How does an antibody grip a surface where oily side chains lie among many negative charges? Burying the oily groups is favorable, but stripping water from their acidic neighbors is costly. That is the problem posed by this site on a carrier domain-containing protein from Paenibacillaceae. All structures and outcomes here are computed predictions, untested by experiment.

Target: MERNQEALKRRLVELAFEIAGEGELGEDQDYEVYLTSPLPELGVDSLTALELAVHLEREFGTRLEEQELTQIRTLEDIVRFVEAKGD

Starting antibody Fv: VH: EVQLVESGAEVKKPGASVKVSCKASGYTFTDSFITWVRQAPGQGLEWMGWINADSGETNYAQRLQGRVTMTTDTSTSTAYMELRSLRSDDTAVYYCARINGELILKYGISFDPWGQGTLVTVSS VL: DIQMTQSPSSLSASVGDRVTITCRASQSISNFLNWYQQKPGKAPKLLISAASSLHSGVPSRFSGSGSGTDFTLTISSLQPDDFATYYCQQSNSRPYTFGQGTKLEIK

Folding the sequences together gives this model.
């Protein structure tokens, strides 16, 4: 149903803009740079990253363990954990 | 002091290829994308594409698709841009730049810093 | 591709003048608009990102405004060091297109 990998990636970047950004991710905007940049360079601290993980759990039903949360360096890492658990 | 230092000027004939290098220092090379932009003499700037220095994943401007290849060598913190099947209208200064690595959710994608530029002259 | 059109293409102004350069996008780019300064023989230098965010080390006489399709770079009191060509650039979608440039000459 909603396990479109591109939709998950785009949604995560949208959430990051909503929580920690100043602009909005447009429909045609290139999200790859935001997805793969280290979280500090995005401006996402550990509290914001946790908030993102909570939103993803609510939307995609994937629970991230505490050990996995400490391993997250990029938004793409979150996508990888979600996909590993949901497939 | 983030710095990008490019290779020297090149003179090529039509049909040849050119490969420009861009050596990065002052930051963790694999944390950022390297982008390439060219500028024909007396003209504006044209974006050519980017490469993810970590994964090697690339995205090229459609006008250059099939003629351009971007690569990196992480052991030397160096990015490369190769343009094949050169034509006279490929004569330009070729810049590498880093996609800005600070608070990009706030400031968006921008290019900083830039290399000093590499003049490539294509003439018969 | 999103086309970026700058106005004027060139201008001459005196030290101390207020200078305004405009940039129009062919479709909405939200606030994903950068301004660069380029001096002859040199690489471009980032001035402003996200339409209005002044880059570190850039003098406060530079400012940017706008969103959507219409954007403005303003120099509040022109200095001799501001002789250069200025480019806007959208970073909303690939390819990341630049305006044609505005050449600023100081009288």
């Amino acid at each position: 149903m909603e396990r479109n990998q591109e939709a998950l990636k785009r949604r995560l970047v949208e959430l990051a803009f909503e929580i920690a950004g100043e602009g909005e991710l447009g429909e045609d905007q290139d999200y790859e740079v935001y997805l793969t940049s280290p979280l500090p360079e995005l401006g996402v601290d550990s509290l914001t990253a946790l908030e993102l993980a909570v939103h993803l759990e609510r939307e995609f039903g994937t629970r991230l363990e505490e050990q996995e949360l400490t391993q997250i360096r990029t938004l793409e890492d979150i996508v990888r954990f979600v996909e590993a658990k949901g497939d | 002091e983030v710095q990008l230092v490019e290779s020297g000027a090149e003179v090529k004939k039509p049909g040849a290829s050119v490969k420009v290098s861009c050596k990065a220092s002052g930051y963790t090379f694999t944390d950022s994308f390297i982008t390439w932009v060219r500028q024909a003499p007396g003209q504006g700037l044209e974006w050519m594409g980017w490469i993810n220095a970590d994964s090697g994943e690339t995205n090229y401007a459609q006008r250059l698709q099939g003629r351009v290849t971007m690569t990196t060598d992480t052991s030397t913190s160096t990015a490369y841009m190769e343009l094949r099947s050169l034509r006279s209208d490929d004569t330009a200064v070729y810049y590498c730049a880093r996609i800005n690595g600070e608070l990009i959710l706030k400031y968006g994608i921008s290019f900083d810093p830039w290399g000093q530029g590499t003049l490539v002259t294509v003439s018969s | 591709d999103i086309q970026m059109t700058q106005s004027p293409s060139s201008l001459s102004a005196s030290v101390g003048d207020r200078v305004t350069i405009t940039c129009r996008a062919s479709q909405s780019i939200s606030n994903f608009l950068n301004w660069y300064q380029q001096k002859p023989g040199k690489a471009p230098k980032l001035l402003i990102s996200a339409a209005s965010s002044l880059h570190s080390g850039v003098p406060s006489r530079f400012s940017g405004s706008g969103s959507g399709t219409d954007f403005t770079l303003t120099i509040s009191s022109l200095q001799p060091d501001d002789f250069a060509t200025y480019y806007c650039q959208q970073s909303n979608s690939r390819p990341y297109t630049f305006g044609q440039g505005t050449k600023l000459e100081i009288k």

Residues are numbered sequentially along each chain. Each design edits the best design so far, and only a superior one replaces it.

Q: What does light-chain Asn92Leu do in CDR-L3?

A: The design is far inferior by the score. Asn92 makes a backbone hydrogen bond with target Asp30, whereas the variant cannot be placed reliably. Leucine has the same backbone, so that contact doesn't explain the loss.

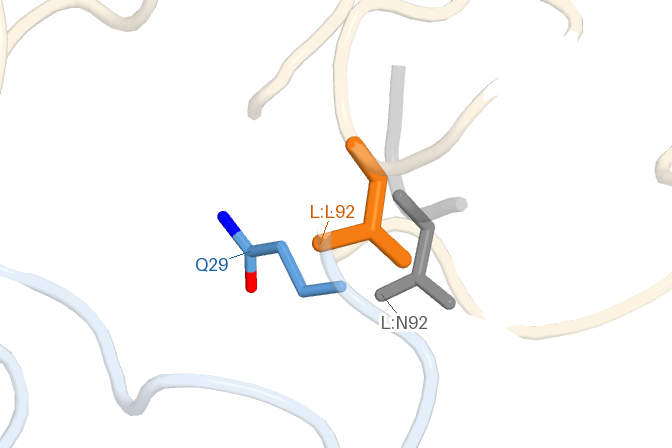
Light-chain Asn92Leu near target Gln29, with the old side chain gray, the new one orange and the target blue. Dashes in these pictures mark polar contacts in a single prediction; the text goes by what most predictions agree on, which may be fewer bonds.

Q: How about heavy-chain Leu105Tyr in CDR-H3?

A: By the score, it is inferior. Leu105 nestles against target Ala16, Phe17 and Leu42, with backbone bonds to Glu22 and Leu42. Tyrosine leaves the pose uncertain, perhaps because its ring is too bulky for this hydrophobic patch.

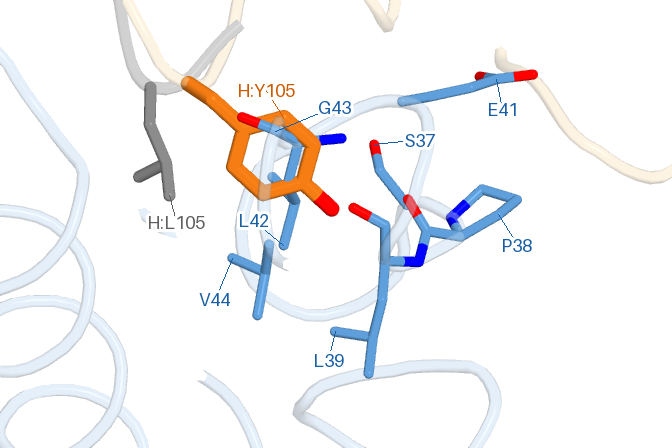
Heavy-chain Leu105Tyr on the earlier pose, near target Glu41, Leu42 and Val44.

Q: What follows from heavy-chain Phe33Met in CDR-H1?

A: This design is superior, and the edit stays. Phenylalanine touches target Val33 and Thr36; methionine reaches Val33, Ser37 and Pro38, and its backbone bonds to Glu41. A flexible side chain may let the neighbors settle, since heavy-chain Trp50 and Asn52 now engage target Thr36.

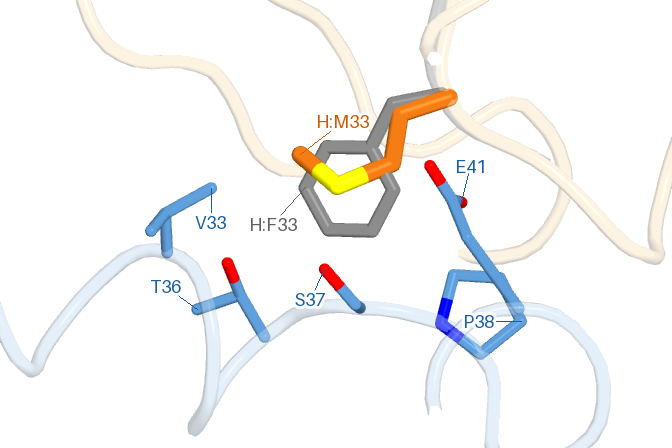
Heavy-chain Phe33Met on the new pose, with target Val33, Ser37 and Pro38.

Q: What if heavy-chain Leu103Asn in CDR-H3 accompanies light-chain Asn92Leu?

A: The pair is superior by the score and carries forward. Heavy-chain Leu103 only grazes the target, while Asn103 rests on its Gly43. Light-chain Leu92 preserves the contacts with target Gln29 and Asp30. Neither edit can take sole credit, but the effect of Leu92 evidently depends on context.

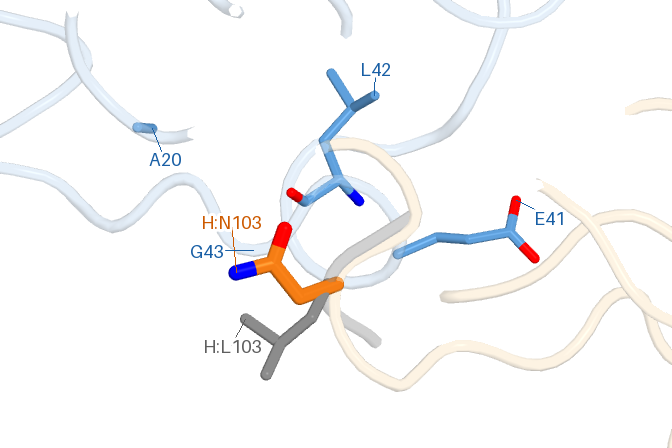
Heavy-chain Leu103Asn beside target Glu41, Leu42 and Gly43.

Q: How do heavy-chain Asn52Asp and Glu57Asp, in CDR-H2, fare with light-chain Leu92Thr?

A: They prove far inferior, with no dependable pose. Beforehand, heavy-chain Asn52 bonds to the backbone of target Thr36, Glu57 pairs with target Arg80, and light-chain Leu92 touches target Gln29. Extra negative charge facing an acidic surface is one possible cause.

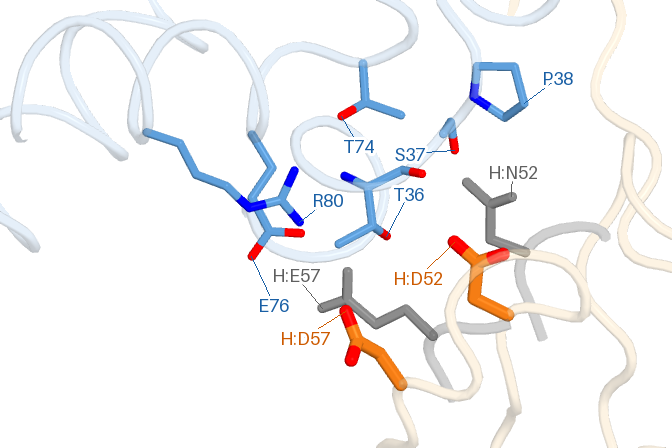
Heavy-chain Asn52Asp and Glu57Asp near target Thr36, Glu76 and Arg80.

Q: And light-chain Phe32Lys in CDR-L1?

A: The score rates it superior, so it is kept. Lysine gives up most of the ring's contact with target Gln29, while heavy-chain Leu105 gains a backbone bond to target Glu22. The positive charge may suit the acidic surroundings, though it forms no salt bridge.

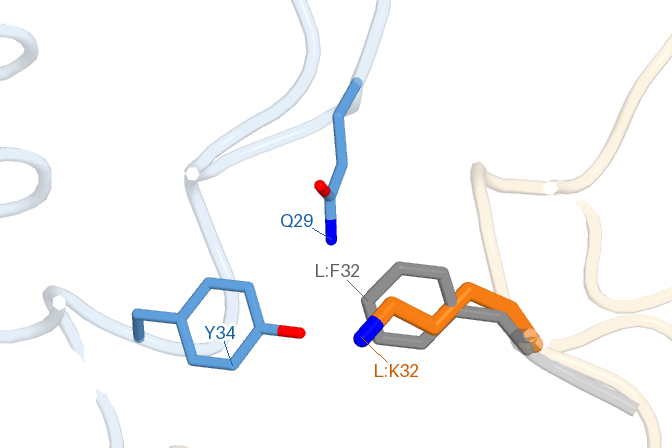
Light-chain Phe32Lys with target Gln29 and Tyr34.

Q: What does heavy-chain Glu102Arg, a charge reversal in CDR-H3, do?

A: It comes out about level and is not kept. Both side chains merely brush the target around Glu41, probably too loosely for charge to matter.

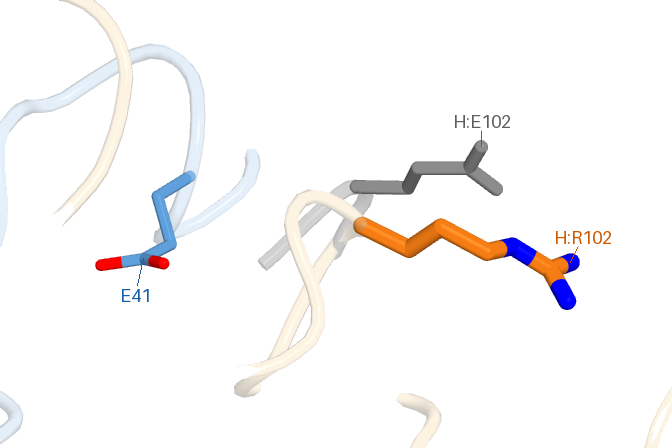
Heavy-chain Glu102Arg near target Glu41.

Q: What happens with light-chain Leu92Val?

A: The score is essentially unchanged, so leucine stays. Either side chain lies against target Gln29, and a regained backbone bond to target Asp30 brings no clear benefit.

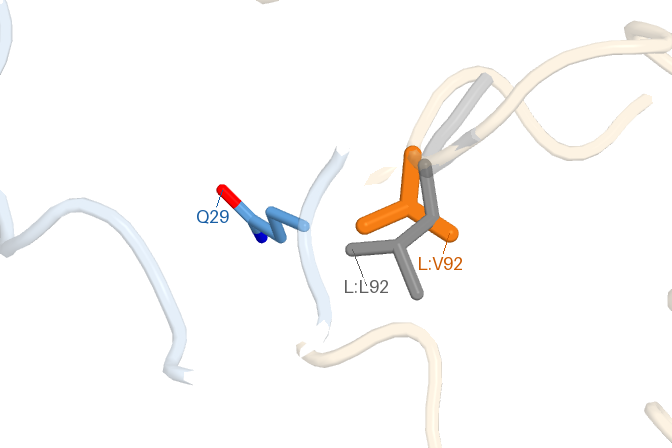
Light-chain Leu92Val beside target Gln29.

Q: How does heavy-chain Asp31Lys fare in CDR-H1?

A: It is inferior by the score. Aspartate sits against target Pro40, whereas lysine only skims Glu41. The pose shifts, and heavy-chain Met33 loses target Ser37 and Pro38. That disruption may outweigh any attraction from the added positive charge.

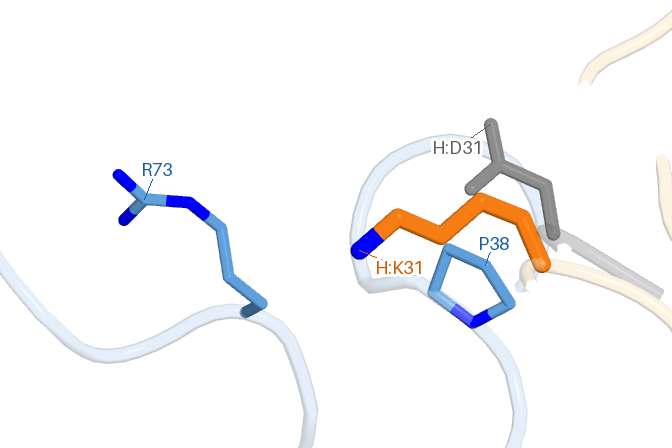
Heavy-chain Asp31Lys on the new pose, with target Pro38 and Arg73.

Q: What about heavy-chain Glu57Asn?

A: The result is inferior. Glutamate leans on target Thr36, close to the like charges of Glu32 and Glu76; asparagine instead hydrogen-bonds to Glu76. The exchange looks favorable, so the contacts offer no clear explanation.

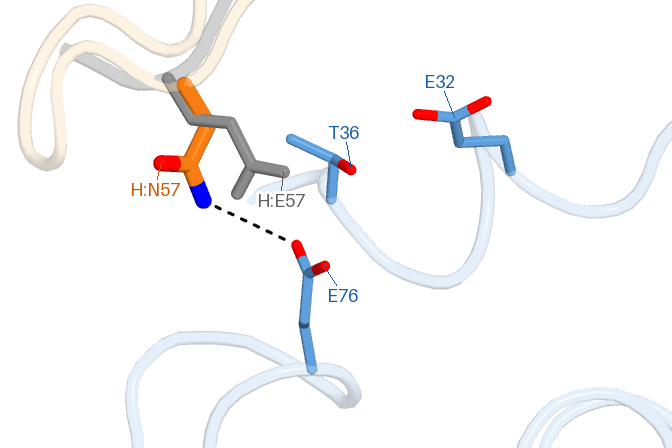
Heavy-chain Glu57Asn among target Glu32, Thr36 and Glu76.

Q: What comes of heavy-chain Glu102Ser with light-chain Tyr96Trp in CDR-L3?

A: They roughly tie with the best design so far and are set aside. Serine, like glutamate, hardly reaches target Glu41. Tryptophan meets target Val33 more fully than tyrosine does, without a net gain for the pair.

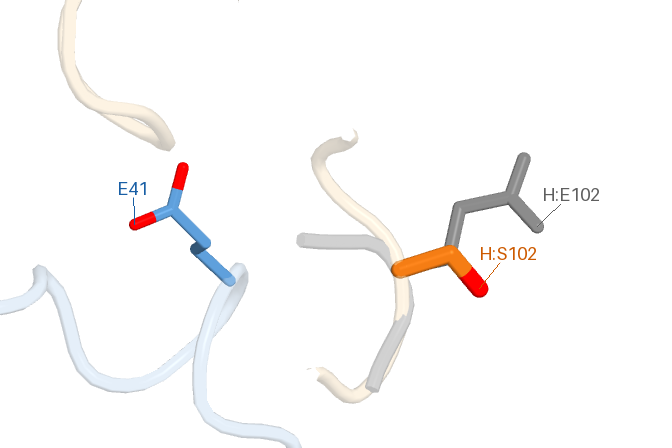
Heavy-chain Glu102Ser near target Glu41.

Q: How do heavy-chain Ser32Tyr, Asp54Leu and Leu105Met, one in each CDR, work together?

A: By the score, the trio is inferior. Tyr32 adds packing against target Glu41, but Leu54 trades a salt bridge with target Arg73 for simple contact. Met105 still covers the hydrophobic patch, yet loses the backbone bond to target Glu22. Either loss could contribute.

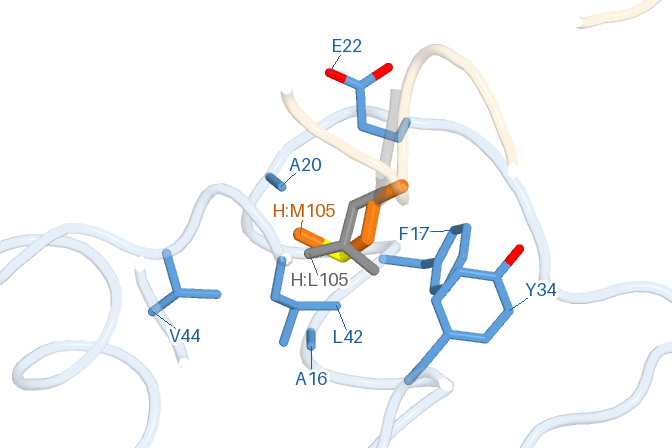
Heavy-chain Leu105Met with target Ala16, Phe17, Ala20, Glu22 and Leu42.

Q: What if heavy-chain Leu105Glu comes with light-chain Leu92Ala?

A: This design is far inferior, and no convincing pose emerges. Glutamate would put a charge where leucine meets target Ala16, Phe17, Ala20 and Leu42, probably at a high cost in lost hydration. Alanine may also forfeit the contact with target Gln29.

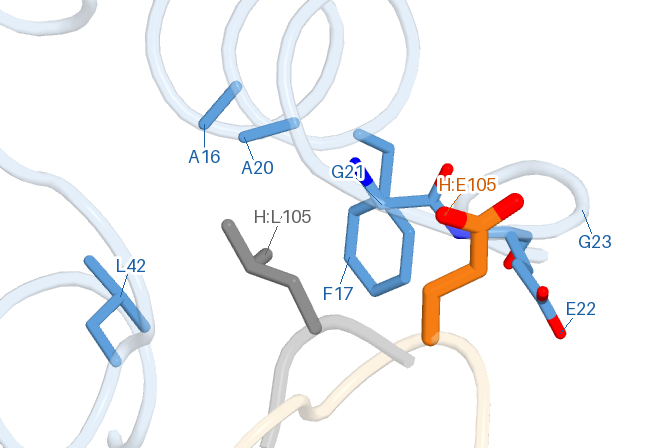
Heavy-chain Leu105Glu on the earlier pose, near target Ala16, Phe17, Ala20 and Leu42.

Q: What about heavy-chain Glu57Lys and Ile109Tyr, plus light-chain Tyr96Trp?

A: The combination is superior by the score, and all three stay. Lys57 turns a like-charge encounter with target Glu76 into a salt bridge. In CDR-H3, Ile109 touches only target Val33, whereas Tyr109 also meets Tyr34 and hydrogen-bonds to Ser37 and the Val33 backbone. Trp96 settles against target Val33 too. Its earlier appearance in a tie hints that the heavy-chain edits matter more, but none is isolated.

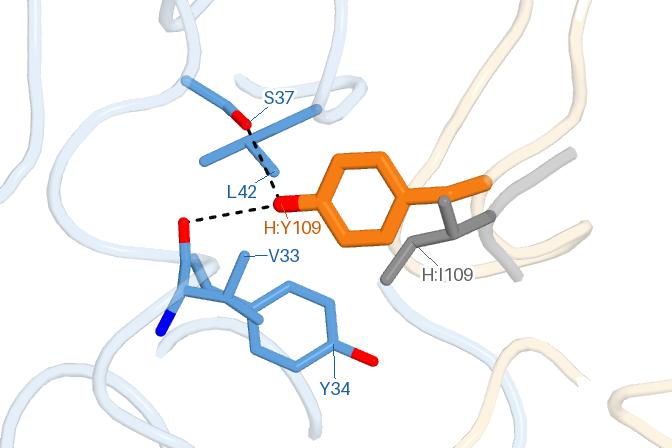
Heavy-chain Ile109Tyr with target Val33, Tyr34 and Ser37.

Q: How do heavy-chain Asp54Lys and Tyr109Phe fare with light-chain Ser91Leu?

A: They are far inferior, leaving the pose unresolved. Lys54 puts a positive charge where aspartate pairs with target Arg73, Phe109 lacks tyrosine's hydrogen-bonding hydroxyl, and Leu91 adds bulk where serine has no steady target contact. Any of these could be responsible.

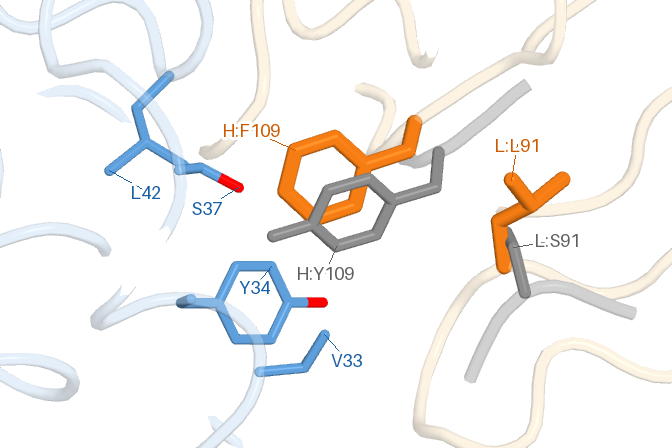
Heavy-chain Tyr109Phe and light-chain Ser91Leu on the earlier pose, near target Val33, Tyr34 and Ser37.

Q: What does light-chain Arg94Gly do in CDR-L3?

A: It gives a superior design and is kept. Arginine's salt bridge with target Asp30 and its packing on Val33 disappear, while glycine bonds to Asp30 backbone to backbone. Heavy-chain Trp50 gains a hydrogen bond to that same aspartate and contact with target Glu32, suggesting that removing the long side chain makes room.

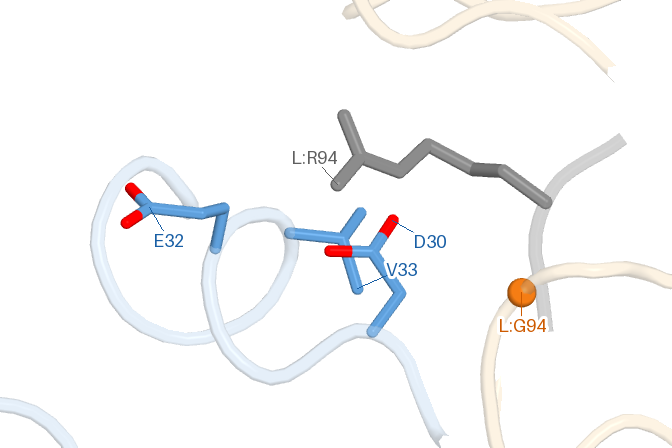
Light-chain Arg94Gly with target Asp30, Glu32 and Val33.

Q: What if light-chain Leu92Asn restores the starting residue?

A: The reversal is inferior by the score. Leucine now lies against target Phe17 and Leu25, and asparagine exchanges that packing for hydrogen bonds to target Gln29 and Tyr34. In this setting, hydrophobic contact seems worth more.

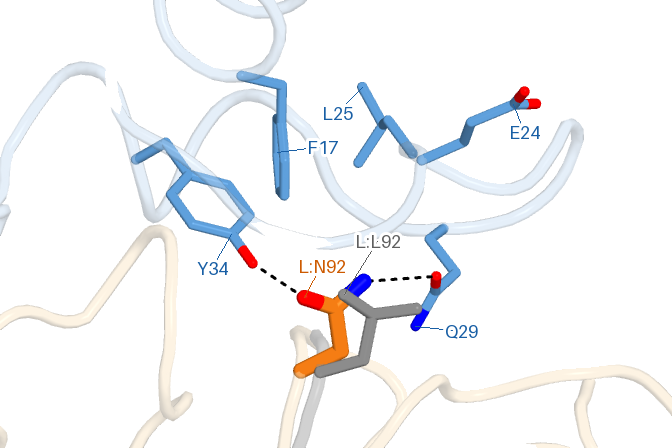
Light-chain Leu92Asn near target Phe17, Leu25, Gln29 and Tyr34.

The best design overall combines heavy-chain Phe33Met, Glu57Lys, Leu103Asn and Ile109Tyr with light-chain Phe32Lys, Asn92Leu, Arg94Gly and Tyr96Trp. It is far superior to the start by the score, and its interface is confidently predicted.

Its sequence: VH: EVQLVESGAEVKKPGASVKVSCKASGYTFTDSMITWVRQAPGQGLEWMGWINADSGKTNYAQRLQGRVTMTTDTSTSTAYMELRSLRSDDTAVYYCARINGENILKYGYSFDPWGQGTLVTVSS VL: DIQMTQSPSSLSASVGDRVTITCRASQSISNKLNWYQQKPGKAPKLLISAASSLHSGVPSRFSGSGSGTDFTLTISSLQPDDFATYYCQQSLSGPWTFGQGTKLEIK

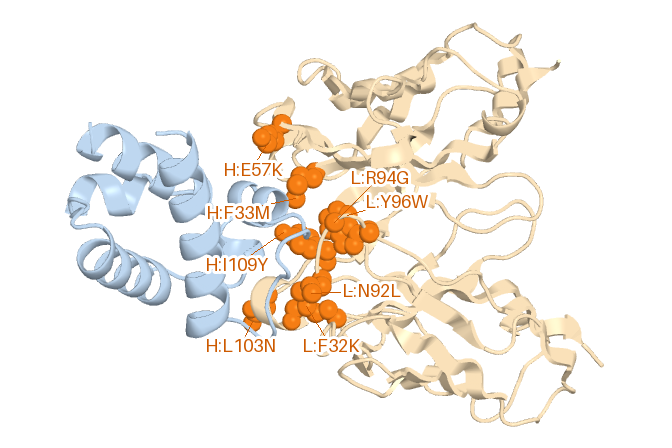
The final complex, with the target pale blue, the binder pale orange and changed side chains as orange spheres.

The predictions favor a hydrophobic center built on CDR-H3. Heavy-chain Leu105 covers target Ala16, Phe17, Ala20 and Leu42, while heavy-chain Ile104 meets target Tyr34 and Leu42, and the loop's backbone bonds to target Glu22, Glu41 and Leu42. Around target Val33, they favor flexible Met33, aromatic Trp50 and hydrogen-bonding Tyr109 from the heavy chain, beside light-chain Trp96.

At the acidic rim, the favored design has lysines at heavy-chain 57 and light-chain 32, and glycine at light-chain 94. Leucine suits light-chain 92 only alongside other edits. Positive charge is not favored everywhere: it changes little at heavy-chain 102 and hurts at heavy-chain 31. The predictions also argue against tyrosine at heavy-chain 105. Less certainly, because the edits come in groups, they discourage charge at that position, extra acid in CDR-H2 and removing the hydroxyl of heavy-chain Tyr109.